User: The target is a TfoX N-terminal domain-containing protein from Microbacteriaceae.

Target sequence: MVSSVAATESYENLAVLMRDEEGVAVTGDGLTVHGTVFAFLDGDDLVVELPAARGADLQERGIARAHAAEGSPARDWVRVDDQQLWPELAGEAHTFVGEPAVGGDS

Starting binder: SLIATIRIKSLEEFKRKVPEYSKIFKGMYRGTVRDEDGNEYQVIYKARKKRAYVFLMRRAPGSTASPEEMERRVRRILRERQ

Reply: Every structure and binding change here is a computed prediction, not a measurement.

User: The binder's strand residue Phe25 rests against the target's helical Gly91 and Glu92. Its Lys46, on another strand, touches and hydrogen-bonds the target's Leu17 and forms salt bridges with Asp20 and Glu21. Do Phe25 to Tyr and Lys46 to Arg hurt binding?

Reply: Yes, predicted binding drops sharply. Tyr25 adds hydrogen bonds to the target's Gly91 backbone and Thr95, but Arg46 keeps only Glu21. Losing Leu17 and Asp20 may outweigh the gain.

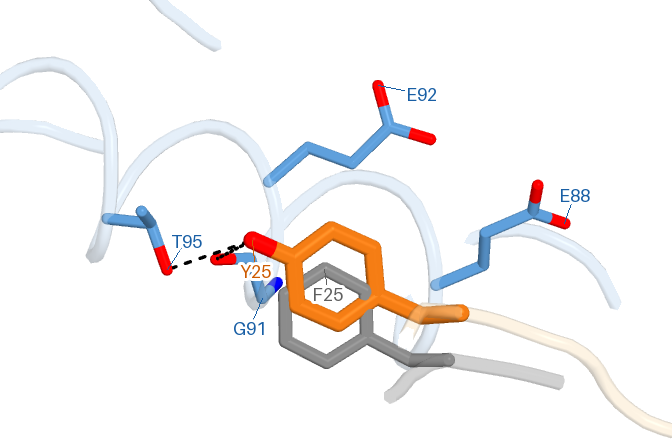
Phe25 to Tyr near the target's Glu88, Gly91, Glu92 and Thr95, with the old side chain gray, the new orange and target residues blue. Only one of the repeated predictions is pictured each time, with dashes for its possible hydrogen bonds; the text follows the consensus of the predictions, so the two can differ.

User: Along one binder strand, Arg51 pairs with the target's Asp20 and Phe55 leans on Asn13. Do Arg51 to Met and Phe55 to Leu strengthen binding?

Reply: No, modelled binding gets much weaker, with no reliable placement of the binder. Losing the charge, the ring or both could be responsible.

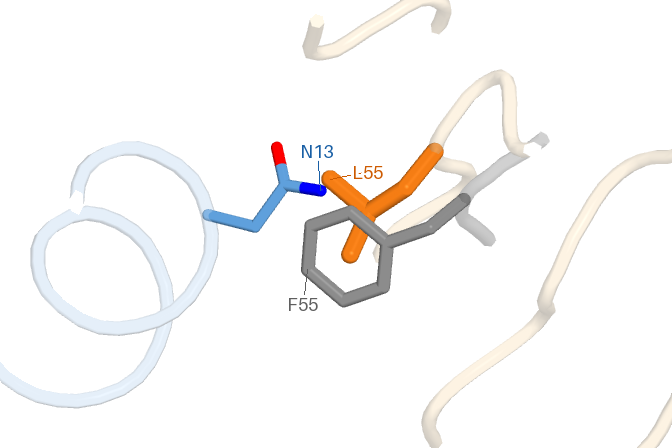
Phe55 to Leu beside the target's Asn13.

User: Next to that Arg51 salt bridge, the binder's Tyr53 covers the target's Leu17 and hydrogen-bonds to Asp20. Is the variant with Arg51 to Gln and Tyr53 to Asp worse than the running best?

Reply: Yes, it is predicted to be far worse, and its docking is uncertain. Together the edits remove a positive charge and add a negative one, probably repelling Asp20.

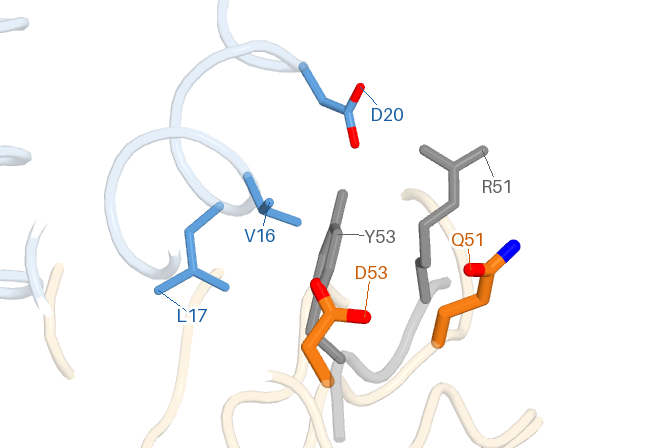
Tyr53 to Asp and Arg51 to Gln near the target's Val16, Leu17 and Asp20.

User: The binder's Lys46 reaches the target's Leu17, Asp20 and Glu21. Does Lys46 to Gln leave the target bound more firmly?

Reply: No, much less firmly in the prediction, which finds no convincing arrangement. Neutral glutamine cannot form salt bridges, which likely matters beside this acidic loop.

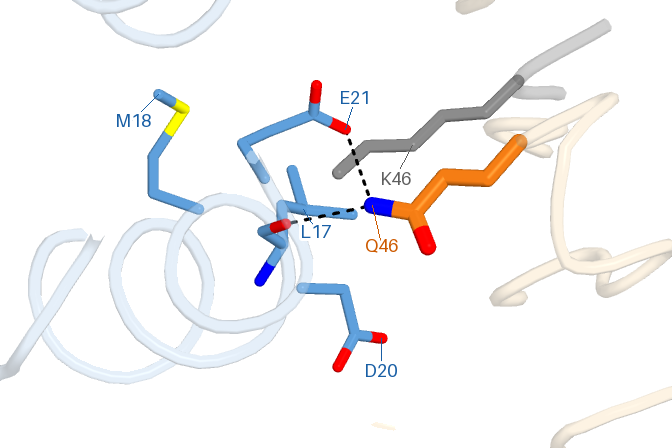
Lys46 to Gln near the target's Leu17, Asp20 and Glu21.

User: On the binder's first strand Leu2 touches the target's Val16, while Phe25 meets Gly91 and Glu92. Do Leu2 to Ile and Phe25 to Gln reduce the hold?

Reply: Yes, the predicted hold is reduced. Ile2 trades Val16 for a backbone hydrogen bond to Asn13, and Gln25 keeps only Gly91. Contacts shift elsewhere too, including a new salt bridge from the binder's Arg30 to the target's Glu88, but apparently do not offset the lost packing.

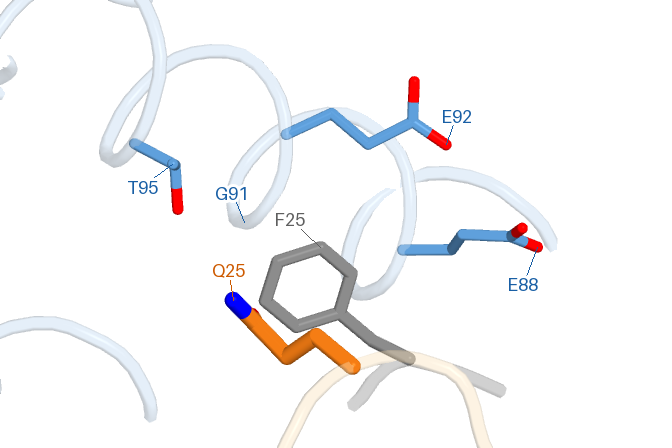
Phe25 to Gln near the target's Gly91 and Glu92.

User: The binder's loop residue Lys49 touches the target's Asp20 and bonds to its backbone, while the binder's helical Arg81 has no lasting contact. How do Lys49 to Thr and Arg81 to Leu affect recognition?

Reply: Predicted recognition suffers. Neither new residue engages the target steadily. Threonine is probably too short to reach Asp20, though Leu81 may also contribute.

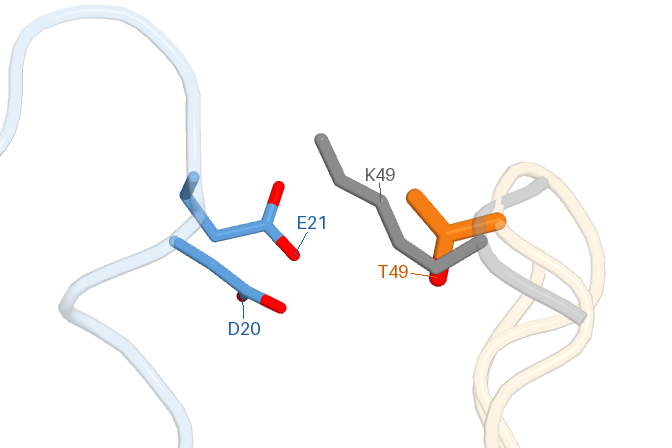
Lys49 to Thr near the target's Asp20 and Glu21.

User: The binder's strand residue Arg30 hydrogen-bonds to the target's Gln84 backbone, and Arg51 pairs with Asp20. Do Arg30 to Val and Arg51 to Asn hurt binding?

Reply: Yes, computed binding weakens. Both contacts disappear, presumably because these short, neutral side chains lack arginine's reach and charge.

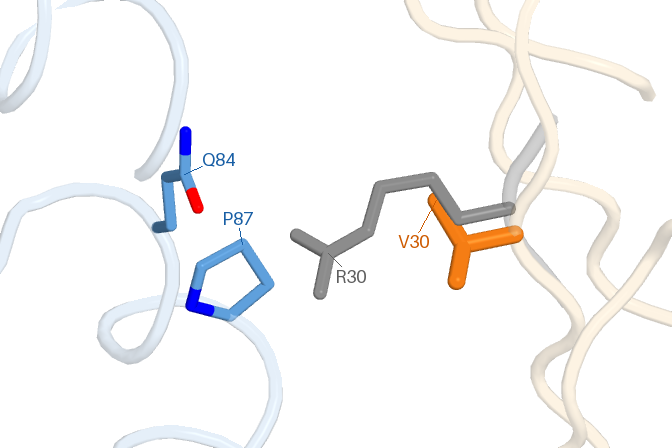
Rotated from Arg30 to Val, the binder position lies near the target's Gln84 and Pro87.

User: The ring of the binder's Phe25 lies over the target's Gly91 and Glu92. Does Phe25 to Met alone strengthen binding?

Reply: No, it is expected to weaken. Met25 touches Glu88 and Gly91 but leaves Glu92. Glycine exposes a flat patch of helix, which a ring may cover better than a flexible chain.

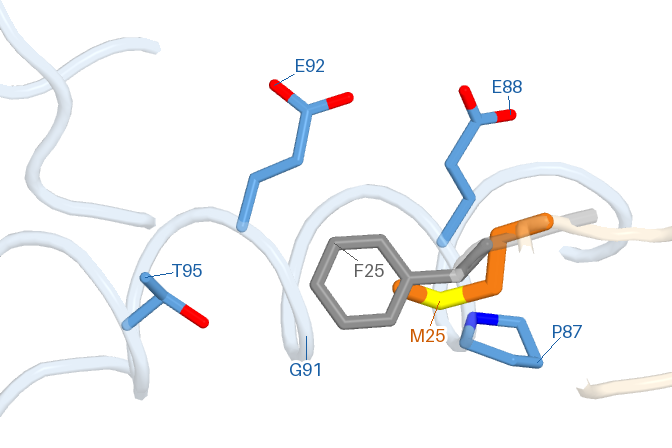
Phe25 to Met near the target's Glu88, Gly91 and Glu92.

User: Is Phe25 to Met with Arg30 to Lys, changing the binder's contacts at the target's Gly91, Glu92 and Gln84, worse than the running best?

Reply: Yes, far worse by prediction. Met25 retains only Gly91, Lys30 just grazes Gln84 and Leu85, and the binder's Lys49 and Arg51 lose their bonds to Asp20. The drop exceeds that for Met25 alone, suggesting lysine replaces Arg30 poorly here.

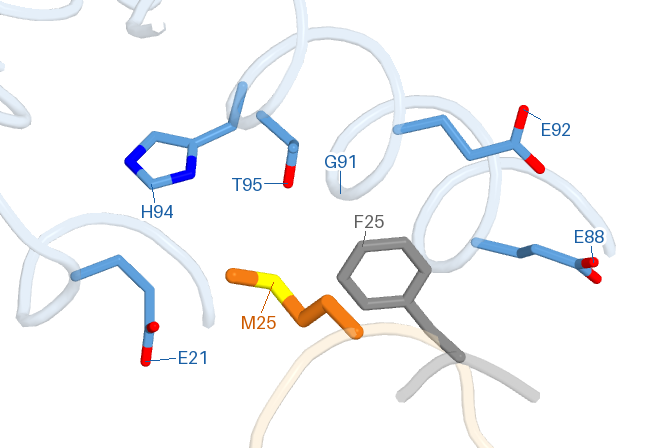
Phe25 to Met near the target's Glu88, Gly91 and Glu92.

User: Does Phe25 to Lys, replacing the binder's ring over the target's Gly91 and Glu92, bind the target more firmly?

Reply: No, much less firmly in the model. Lys25 only brushes Glu88, Gly91 and Glu92. Despite the nearby acids, this spot seems to favor packing over charge.

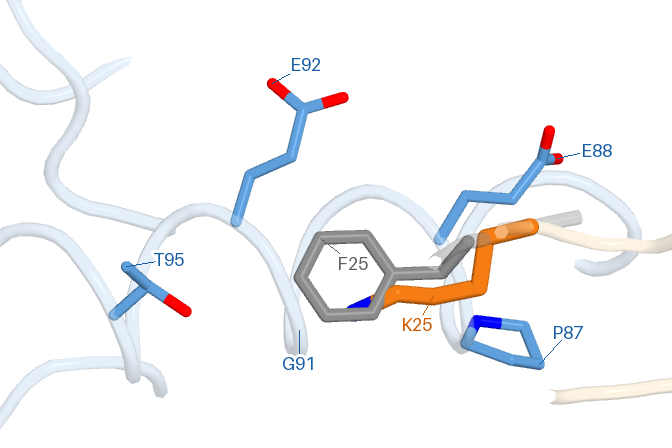
Phe25 to Lys near the target's Glu88, Gly91 and Glu92.

User: The binder's Lys46 bridges the target's Leu17, Asp20 and Glu21. Does Lys46 to Arg alone reduce the hold?

Reply: Yes, the predicted hold falls steeply, with no dependable docking. Charge is evidently insufficient, and lysine's compact tip may fit where arginine's broad one cannot. This edit could account for the first variant's decline.

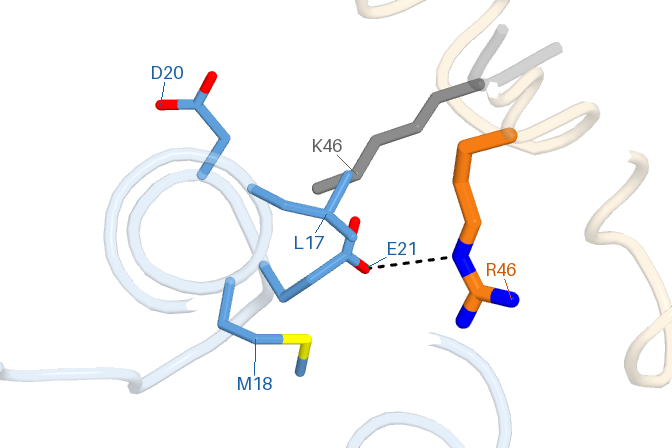
Lys46 to Arg near the target's Leu17, Asp20 and Glu21.

User: The backbone of the binder's Ser1 bonds to the target's Asn13, and Phe25 covers Gly91 and Glu92. How do Ser1 to Gly and Phe25 to Tyr affect recognition?

Reply: Predicted recognition improves, so both edits enter the running best, which until now is the starting binder. Gly1 scarcely meets Asn13. Tyr25 keeps the ring's packing and adds hydrogen bonds to the Gly91 backbone and Thr95. Those bonds plausibly help, though neither edit is tested alone.

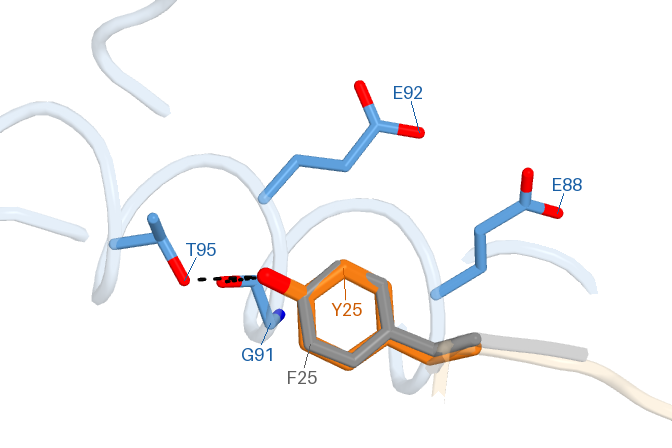
Phe25 to Tyr near the target's Gly91, Glu92 and Thr95.

User: The binder's Lys49 and Arg51 both grip the target's Asp20. Do Lys49 to Arg and Arg51 to Trp hurt binding?

Reply: Yes, modelled binding is much weaker. Arg49 preserves lysine's contacts, but Trp51 makes no stable one, so the missing salt bridge is the likelier cause.

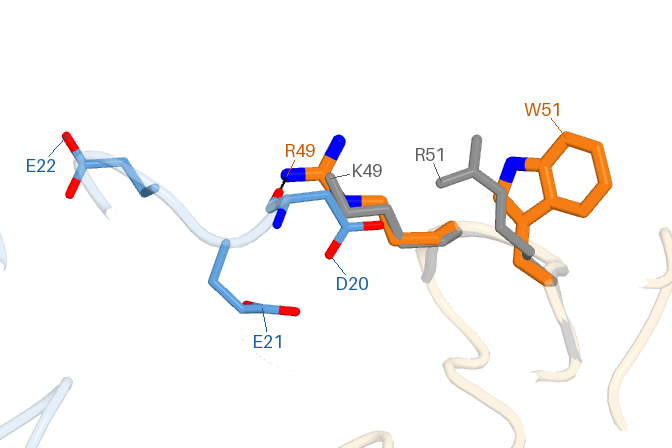
Lys49 to Arg and Arg51 to Trp near the target's Asp20, Glu21 and Glu22.

User: The binder's strand residue Gln42 only skims the target's Gln84. Does Gln42 to Lys strengthen binding?

Reply: No, predicted binding gets far weaker. Lys42 has no persistent target contact, but losing so faint a touch does not explain the drop.

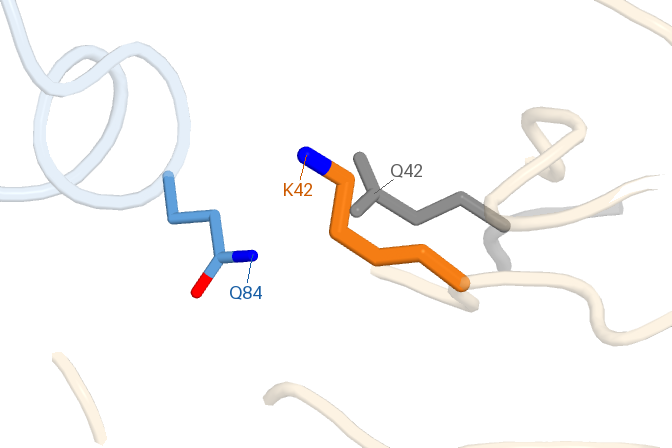
Gln42 to Lys near the target's Gln84.

User: The binder's strand residue Ile44 sits against the target's Leu17, and Phe55 now covers Asn13 and Val16. Is the variant with Ile44 to Val and Phe55 to Ala worse than the running best?

Reply: Yes, far worse as computed. Val44 touches Leu17 and Pro87, while Ala55 keeps only Asn13. The binder's Leu2 and Ile24 gain contacts, but Lys49 releases Asp20. The smaller side chains may let the binder shift.

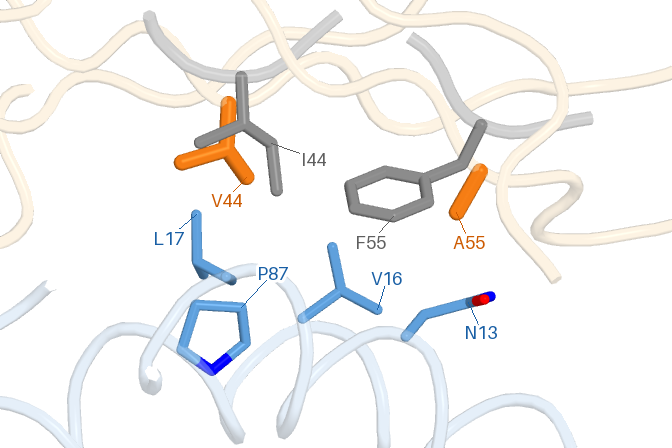
Ile44 to Val and Phe55 to Ala near the target's Asn13, Val16, Leu17 and Pro87.

User: The binder's Lys49 lies against the target's Asp20 and bonds to its backbone. Does Lys49 to Asn give a firmer complex?

Reply: No, the prediction is less firm. Asn49 hydrogen-bonds to Asp20 and the binder's Phe55 gains Leu17, but Arg51 loses its salt bridge and Lys46 its Leu17 packing. A long side chain here may keep its neighbours aligned.

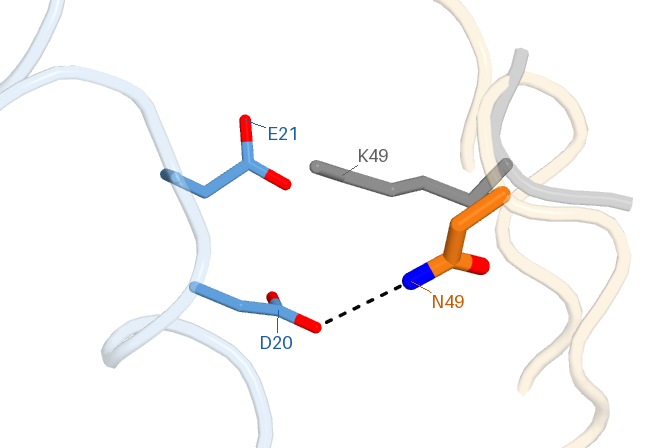
Lys49 to Asn near the target's Asp20 and Glu21.

User: The binder's Leu2 touches the target's Val16. Does Leu2 to Tyr reduce the hold?

Reply: No, the predicted hold becomes firmer, and Tyr2 joins the running best. It keeps Val16 and adds a backbone hydrogen bond to Asn13. Weaker variants make that bond too, so the ring's broader surface may also matter.

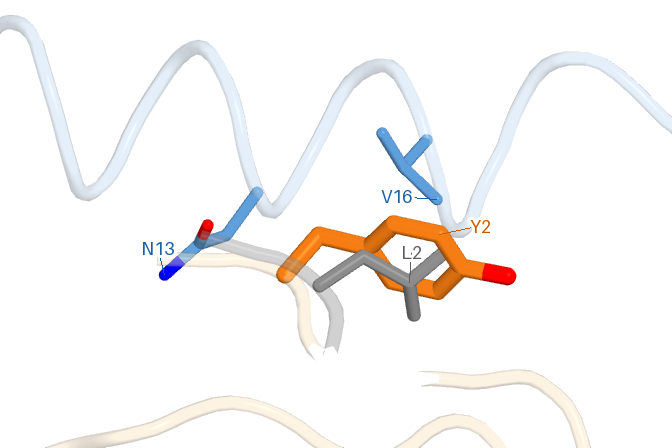
Leu2 to Tyr near the target's Asn13 and Val16.

User: Which design is best overall?

Reply: The one carrying Ser1 to Gly, Leu2 to Tyr and Phe25 to Tyr. It is predicted to bind far better than the start, with a confidently modelled interface in which Gly1's backbone bonds to the target's Glu9.

Final binder: GYIATIRIKSLEEFKRKVPEYSKIYKGMYRGTVRDEDGNEYQVIYKARKKRAYVFLMRRAPGSTASPEEMERRVRRILRERQ

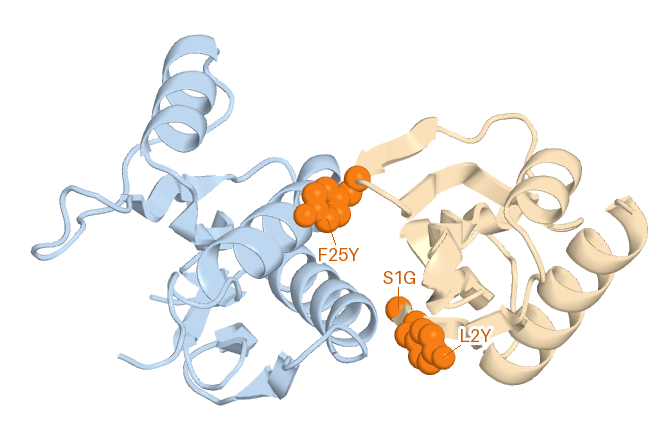
The final complex, with the target pale blue, the binder pale orange and the changed side chains as orange spheres.

User: What does this target want from a binder?

Reply: At the target's acidic Asp20 and Glu21 loop, the predictions favor the binder's Lys46, Lys49 and Arg51, with Tyr53 adding a hydrogen bond. Position 46 prefers lysine even over arginine.

On the target's helices, they favor broad side chains: the binder's Tyr2 and Phe55 at Asn13 and Val16, Ile44 and Tyr53 at Leu17, and Tyr25 across Gly91 and Glu92, bonding to Thr95. Near the target's Gln84, they favor keeping the binder's Arg30 and Gln42. The evidence for positions 30, 44, 51, 53 and 55 comes from paired edits and is less certain.

They disfavor neutral or acidic replacements facing Asp20, flexible chains at position 25, and smaller side chains over Val16 and Leu17.